# Antibody Fv changes against a HEPN domain-containing protein

The target was a HEPN domain-containing protein from Pseudomonadota: MAREEIERARAVLANGEAFLPSPARAETGDPRDSCYMTAIAAELGLKAYLSSQGWSDDRYRRDVRHDLEKGLAHAGKSGMVGTGDELADVIAVLNAYYPRHAFDRFDGDQVFASKARAAVAGLFDAVRPYAEASGGR

Starting Fv, heavy (HC) and light (LC) chains, each numbered sequentially: VH: QVQLKESGPGLVAPSQSLSITCTVSGFDWDNSIFNWVRQPPEKGLEWLGMIVFPGFKQYNSALKSRLSITKDNSKSQVFLKMNSLQTDDTARYYCAMQSLDRMRFYWGQGTLVTVSA VL: NIMMTQSPSSLAVSAGEKVTMSCKSSQSLKLESTRADNLAWYQQKPGQSPKLLIYWASIRDSGVPDRFTGSGSGTDFTLTINSVQTEDLAVYYCHQGREGSTFGGGTKLEIK

Structure prediction before any mutation:
Amino acid sequence: MAREEIERARAVLANGEAFLPSPARAETGDPRDSCYMTAIAAELGLKAYLSSQGWSDDRYRRDVRHDLEKGLAHAGKSGMVGTGDELADVIAVLNAYYPRHAFDRFDGDQVFASKARAAVAGLFDAVRPYAEASGGR
Amino acid sequence: QVQLKESGPGLVAPSQSLSITCTVSGFDWDNSIFNWVRQPPEKGLEWLGMIVFPGFKQYNSALKSRLSITKDNSKSQVFLKMNSLQTDDTARYYCAMQSLDRMRFYWGQGTLVTVSA
Amino acid sequence: NIMMTQSPSSLAVSAGEKVTMSCKSSQSLKLESTRADNLAWYQQKPGQSPKLLIYWASIRDSGVPDRFTGSGSGTDFTLTINSVQTEDLAVYYCHQGREGSTFGGGTKLEIK
Repeated sequence: MAREEIERARAVLANGEAFLPSPARAETGDPRDSCYMTAIAAELGLKAYLSSQGWSDDRYRRDVRHDLEKGLAHAGKSGMVGTGDELADVIAVLNAYYPRHAFDRFDGDQVFASKARAAVAGLFDAVRPYAEASGGR
Repeated sequence: QVQLKESGPGLVAPSQSLSITCTVSGFDWDNSIFNWVRQPPEKGLEWLGMIVFPGFKQYNSALKSRLSITKDNSKSQVFLKMNSLQTDDTARYYCAMQSLDRMRFYWGQGTLVTVSA
Repeated sequence: NIMMTQSPSSLAVSAGEKVTMSCKSSQSLKLESTRADNLAWYQQKPGQSPKLLIYWASIRDSGVPDRFTGSGSGTDFTLTINSVQTEDLAVYYCHQGREGSTFGGGTKLEIK
């Protein structure tokens, strides 16, 4: 049923946002944990966008997987706009750790964690209209 | 299709450690949230913790000091270790899976662990 | 910590009757951008594992009969069974995933 696909697209984006730490958690929590949460959220936000543009799960796993910079580049080529100016820089920092799941070695601070959280929140705001258009019933 | 099977010791003496394995067959292993949940006899559900990636775990704060969750992707297994068991840790222990990027939800049948002197 | 409170703790109805049960959270479960509420409902029949009924407050899982309806938002949520069947005898749990994970204490449904 087309309704199930619509509900799935919206729920996948919600799954991604559920990993985004609160502003308070990013400001006062362990940067290793909050940045890892932020990176997971970023991957799911980018995947939700690319899915709205017709990408299959197999294509995402083949061409992007956990490489946030590749995900961002493909999203940009597919017309994603409205993200904040800092997203690319934040993604580059997170991508040094995320594909290998190496956030136990992350040496950034809570100032970066808050900045990263905010940039990825902006990603979600930019992607939401595309998920709503896919699920517009 | 996707199945989860818990395997544990059954009976454990107080003060000992519990080790339970959840074996997962099927799909989308690397992009799944795995949860451990327990249910004491005649009582409600209590979340213990979760793992998504080897380095990303969350635990029930009341139990955190006694818990360790790990996974082995090559064997499609998730592990729960709980230290310093007491009789009120007697429960049915479940693993449950939720996909990160799909709406798929699965529960194992659970394994009973009895903590008895 | 987000606390989850379910009411009533138990109830009994006749088959065919409408049932409502409440779940309240100590903090909003609503996400800022997607506006989804991170609230689920589970059914646990005697001797069985829990089964997901509803996720994101109102979306039925695959195969769940349409007599089950989730509603509510923010901190107040309701599960409704429009025409209870004998096989609906179970304990129903709500669950939040907004911060960590918390189950409510459950509502036991009995069929007269």

All structures and binding outcomes below are predictions, with no measurements behind them.

## The HC loops and their target partners

The first mutant was HC Asp28Val/Phe53Leu/Leu100Ile. HC Asp28 had paired with target Arg61, HC Phe53 with Ile40, His66, Tyr98 and His101, and HC Leu100 with Asn15, Phe19 and Leu44 (unprefixed residues are the target's). The combination weakened the predicted interaction. HC Ile100 still packed, but the salt bridge and aromatic packing were gone, plausibly explaining the decline.

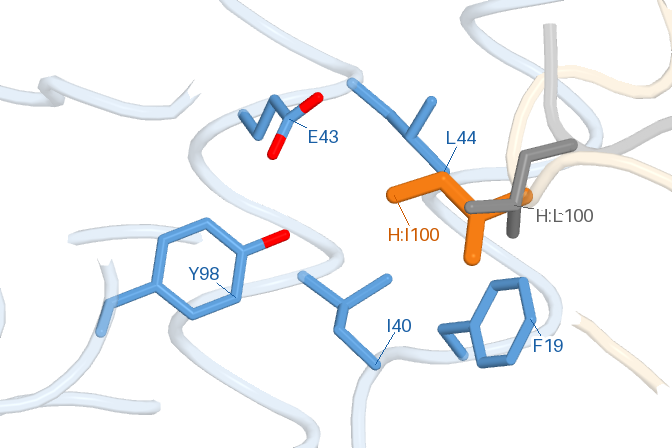
HC Leu100Ile near Phe19, Ile40 and Leu44, with old side chains gray, new ones orange and target residues blue. Here and below, any dashes link polar atoms that lie close in one sampled model; a bond that most other predictions lack is treated as absent in the text.

HC Phe56Tyr/Arg102Thr with LC Ser33Lys altered residues that had contacted, respectively, Phe19, Tyr36, Met37 and Ile40; Asp57; and Glu17, Phe124, Asp125 and Arg128. With these changes present, the modelled grip stayed about the same. HC Tyr56 hydrogen-bonded to Asp33 and LC Lys33 paired with Asp125, while HC Thr102 lost the Asp57 salt bridge. Gains and losses may have cancelled.

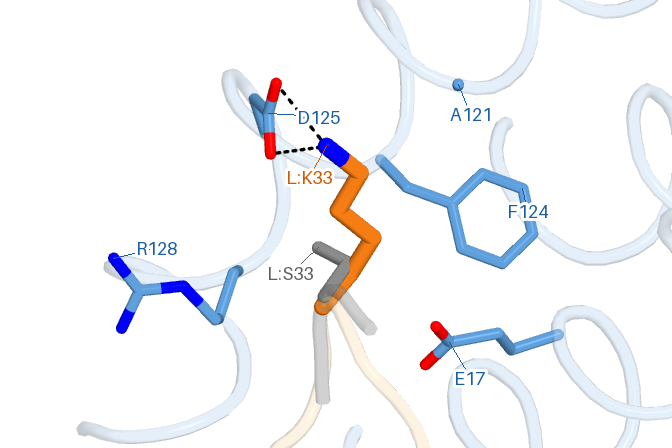
LC Ser33Lys near Glu17, Phe124 and Asp125.

In HC Gly55Lys/Leu100His/Asp101Tyr, the replaced residues had grazed Tyr36, packed against Phe19 and Leu44, and paired with Lys47, respectively. Predicted binding worsened sharply. The pose shifted, HC Lys55 lay near Arg32, and HC Tyr101 reached Glu43 and His66. Charge repulsion and the lost Lys47 salt bridge were likely contributors.

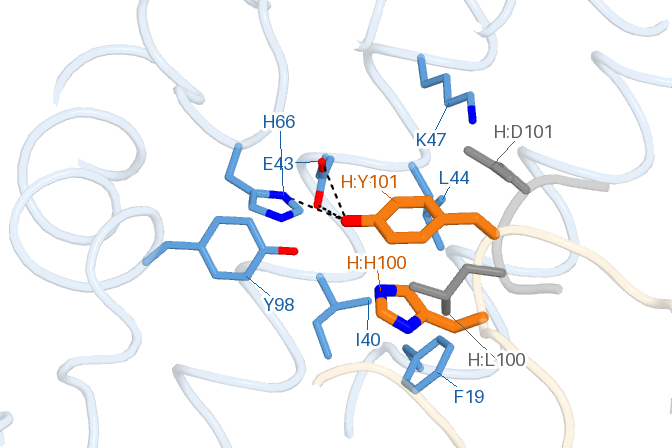
HC Leu100His/Asp101Tyr near Phe19, Leu44 and Lys47.

HC Phe53Tyr/Phe56Tyr with LC Glu32Ser modified the rings lying against His66 and Tyr36, and a residue bonded to Glu17 through its backbone. Relative to the starting design, computed binding improved, and this became the working design. HC Tyr53 hydrogen-bonded to Glu43 and Tyr98, HC Tyr56 to Asp33, and LC Ser32 to Glu17. Hydroxyls probably suited these polar surroundings, although HC Phe56Tyr had also appeared in a neutral mutant.

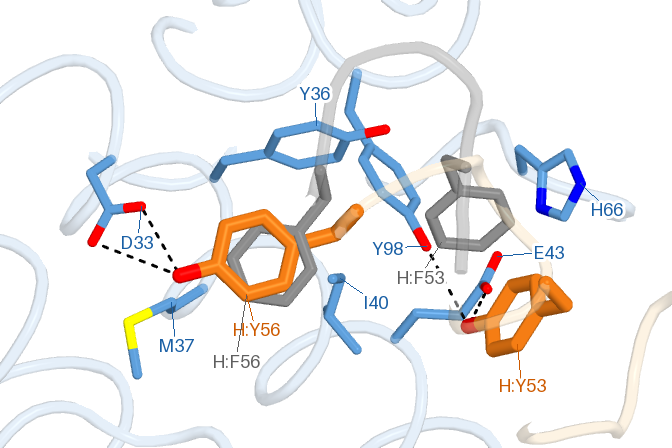
HC Phe53Tyr/Phe56Tyr near Asp33, Tyr36, Glu43 and Tyr98.

## CDR-L1 and the HC contact surface

The next mutant was HC Asn31Asp/Ile33Phe with LC Ser33His. HC Asn31 had hydrogen-bonded to Lys47 and Asp57, HC Ile33 had touched Phe19, and LC Ser33 had nestled against Leu13, Glu17 and Phe124. It was classified as affinity-reducing in prediction. HC Asp31 paired with Arg65, HC Phe33 retained Phe19, and LC His33 reached Asp125, but the pose shifted and HC Tyr53 lost its Glu43 bond. The larger rings may have displaced the binder.

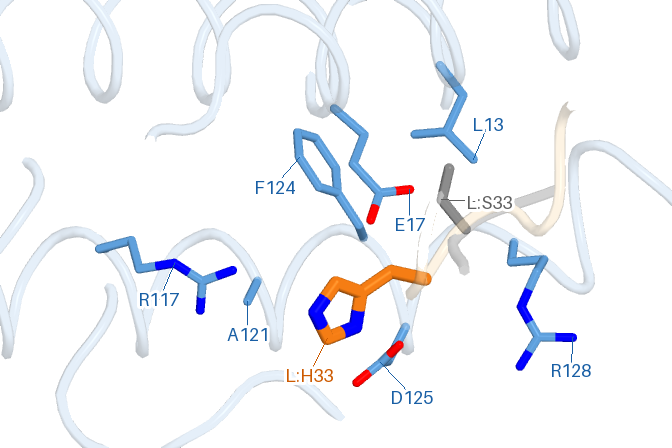
LC Ser33His near Glu17, Phe124 and Asp125.

HC Tyr56Asn with LC Leu31Phe/Tyr55Arg replaced the ring spanning Asp33, Tyr36, Met37 and Ile40, a leucine against Ala14 and Glu17, and a framework tyrosine grazing Glu7. These changes greatly weakened the modelled interaction. In a shifted pose, HC Asn56 still bonded to Asp33 but packed only against Tyr36, suggesting that the hydrogen bond could not substitute for the ring.

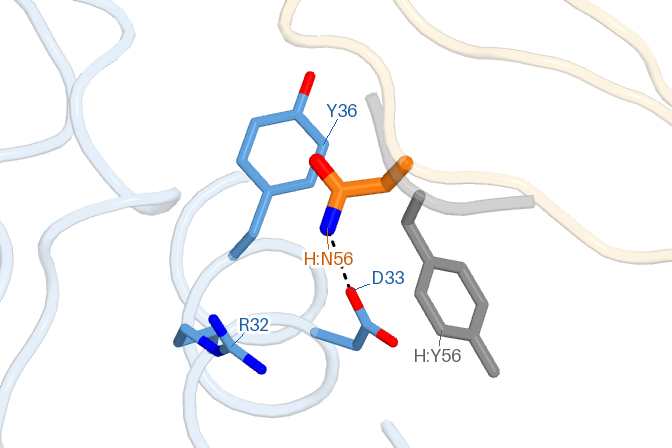
HC Tyr56Asn near Asp33 and Tyr36, with the old binder overlaid on the new pose.

HC Val52Phe/Arg102Val with LC Ser33Lys changed residues that had contacted Phe19; Glu4, Arg8 and Asn15; and Leu13, Glu17 and Phe124, respectively. With all three present, the predicted hold loosened markedly. The pose moved and HC Phe52 packed more widely, but HC Val102 lost the Glu4 salt bridge and LC Lys33 made only a backbone bond to Arg128. Those losses probably outweighed the added packing.

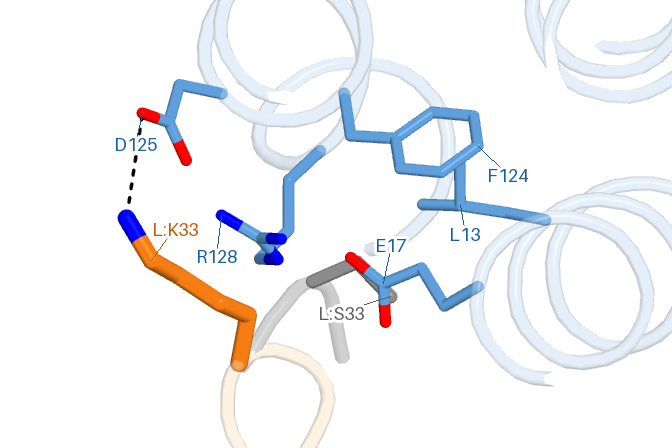
LC Ser33Lys near Leu13, Glu17 and Arg128.

HC Asp30Ile was combined with LC Ser33Lys/Arg35Asp. HC Asp30 had bridged Arg61 and Arg65, LC Ser33 had bonded to Glu17, and LC Arg35 had lain near the like-charged Arg128. Computed binding worsened substantially. In another shifted pose, HC Ile30 packed against His66, Tyr98 and His101, and LC Lys33 again lost Glu17. Relieving the repulsion apparently did not compensate for the lost salt bridges and hydrogen bonds.

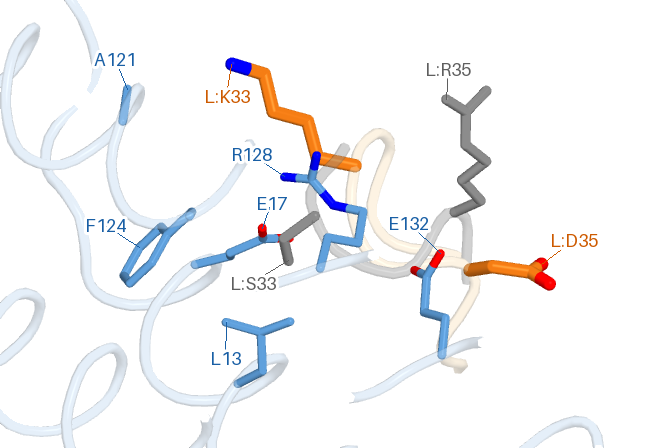
LC Ser33Lys/Arg35Asp near Glu17 and Arg128.

## CDR-H3 and the neighbouring loops

HC Ile33Glu/Arg102Leu with LC Ser32Ala replaced the residues touching Phe19; Glu4, Arg8 and Asn15; and Glu17 and Arg128, respectively. Relative to the working design, the mutant reduced predicted binding. HC Glu33 scarcely reached Phe19, HC Leu102 lay against Asp57, and LC Ala32 kept only a backbone bond to Glu17. A carboxylate probably suited the nonpolar Phe19 poorly, and alanine lacked serine's hydroxyl.

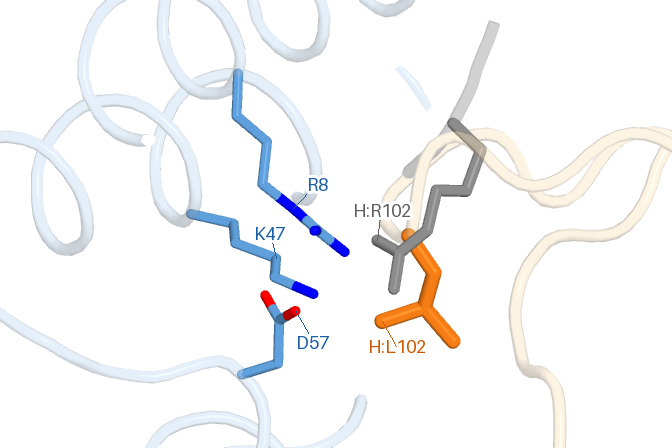
HC Arg102Leu near Arg8 and Asp57, with the old binder overlaid on the new pose.

In HC Pro54Asp/Gln58Phe/Arg102Asp, the proline had contacted Tyr36, Ile40, Tyr98 and His101, the glutamine had brushed Met37, and the arginine had paired with Glu4 close to Arg8. The mutant was classified as affinity-enhancing in prediction and became the working design. The pose shifted, HC Asp54 hydrogen-bonded to Tyr36, and HC Phe58 covered Asp33, Tyr36 and Met37. HC Asp102 only grazed Asn15. The added aromatic packing and relief of repulsion from Arg8 may both have helped, but neither was isolated.

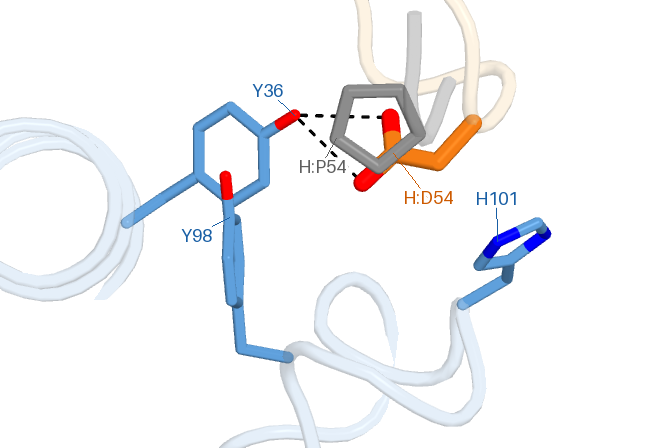
HC Pro54Asp near Tyr36 and His101, with the old binder overlaid on the new pose.

## CDR-H2 and the LC loops

HC Asn31Asp/Val52Phe with LC Arg35Lys changed a residue grazing His66, one packed against Tyr36, and one without a lasting target contact. The predicted interaction was essentially unaltered. HC Phe52 additionally reached Phe19 and Ile40, while the other two remained peripheral. The contacts did not explain why the extra packing brought no gain.

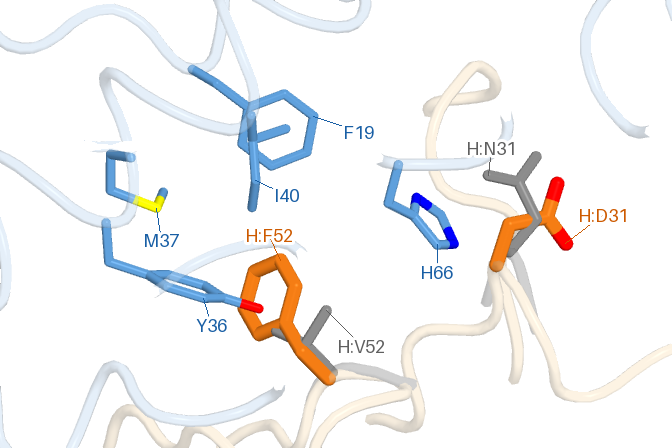
HC Asn31Asp/Val52Phe near Phe19, Tyr36, Ile40 and His66.

HC Tyr56Asn/Asp102Leu was combined with LC Ser32Asn. HC Tyr56 had packed against Arg32, Tyr36 and Phe103 and bonded to Asp33, HC Asp102 had grazed Asn15, and LC Ser32 had made a backbone bond to Glu17. With these changes, the modelled hold loosened greatly. LC Asn32 kept its bond and HC Leu102 made little contact, but HC Asn56 barely reached Tyr36, and HC Phe58 lost Asp33 and Tyr36. Removal of the ring was again the likeliest cause.

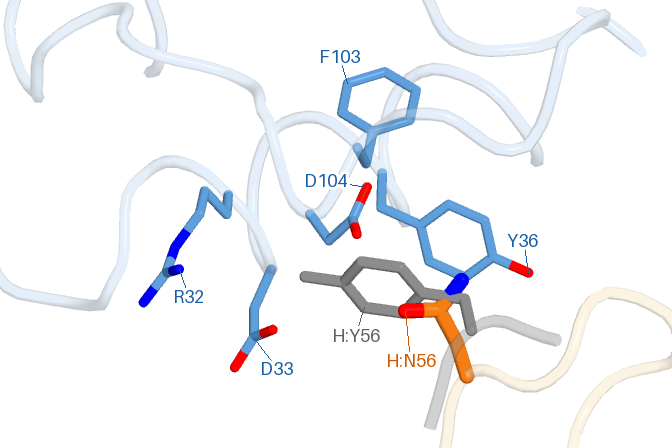
HC Tyr56Asn near Arg32, Asp33, Tyr36 and Phe103.

HC Asn31Asp/Val52Phe, at the residues near His66 and Tyr36, recurred with LC Glu99Asp, whose glutamate had engaged Ser22 and Arg25. Predicted binding held roughly level. HC Phe52 again packed more broadly, and HC Asp31 approached the like-charged Glu43. LC Asp99 lost Ser22 but kept the Arg25 salt bridge, suggesting that either acid could serve there.

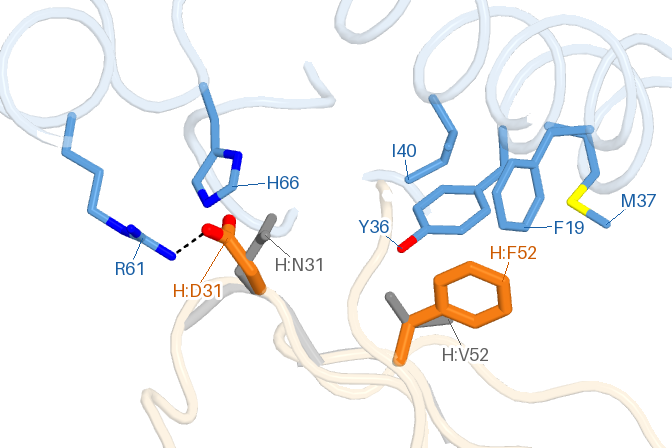
HC Asn31Asp/Val52Phe near Phe19, Tyr36, Ile40 and His66.

HC Val52Phe/Phe58Leu with LC Ser33Lys replaced residues contacting Tyr36; Asp33, Tyr36 and Met37; and Glu17, Phe124, Asp125 and Arg128, respectively. Computed binding fell relative to the working design. HC Leu58 lost Tyr36, LC Lys33 made only a salt bridge to Asp125, and LC Ser32 and LC Thr34 lost backbone bonds to Glu17. Because HC Val52Phe had been tolerated in this background, the other changes were the likelier causes.

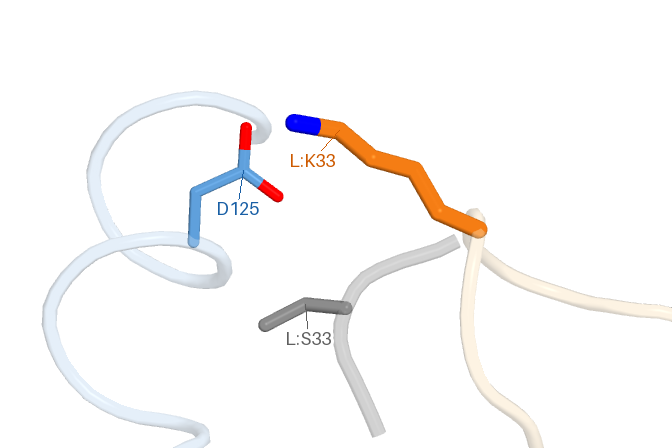
LC Ser33Lys near Asp125, with the old binder overlaid on the new pose.

## Interface preferences

The best design by predicted binding carried HC Phe53Tyr/Pro54Asp/Phe56Tyr/Gln58Phe/Arg102Asp and LC Glu32Ser: VH: QVQLKESGPGLVAPSQSLSITCTVSGFDWDNSIFNWVRQPPEKGLEWLGMIVYDGYKFYNSALKSRLSITKDNSKSQVFLKMNSLQTDDTARYYCAMQSLDDMRFYWGQGTLVTVSA VL: NIMMTQSPSSLAVSAGEKVTMSCKSSQSLKLSSTRADNLAWYQQKPGQSPKLLIYWASIRDSGVPDRFTGSGSGTDFTLTINSVQTEDLAVYYCHQGREGSTFGGGTKLEIK

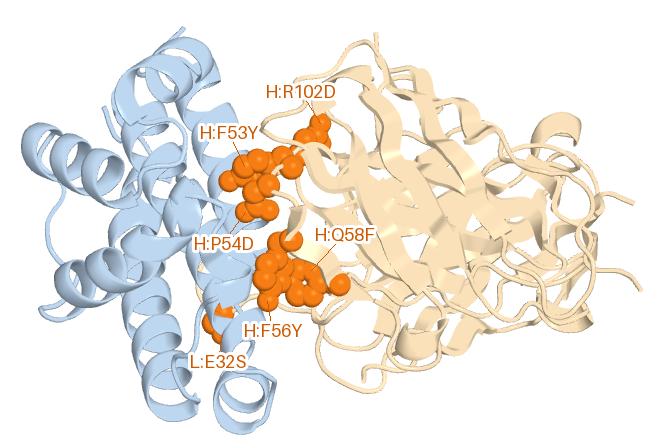
The final complex, with the target pale blue, the binder pale orange and side chains differing from the start as orange spheres.

Because changes were always combined, individual preferences remained inferences. The predictions favored aromatic CDR-H2 residues: HC Tyr56 and HC Phe58 over the Asp33–Tyr36 surface, and HC Tyr53 at His66 and Tyr98, with HC Asp54 bonding to Tyr36. They favored acids at HC 28 and 30 facing Arg65, at HC 101 facing Arg8 and Lys47, and at LC 99 facing Arg25. Nonpolar HC Ile33 and HC Leu100 suited Phe19, Ile40 and Leu44, while small hydroxyl-bearing residues at LC 32–34 suited the groove around Glu17.

The predictions argued against losing the ring at HC 56, replacing those acids with hydrophobic residues, and placing charge against Phe19 or a lysine beside Arg32. Larger residues at LC 33 were at best part of a neutral mutant, and leucine or valine at HC 102 appeared only in mutants predicted to bind more weakly.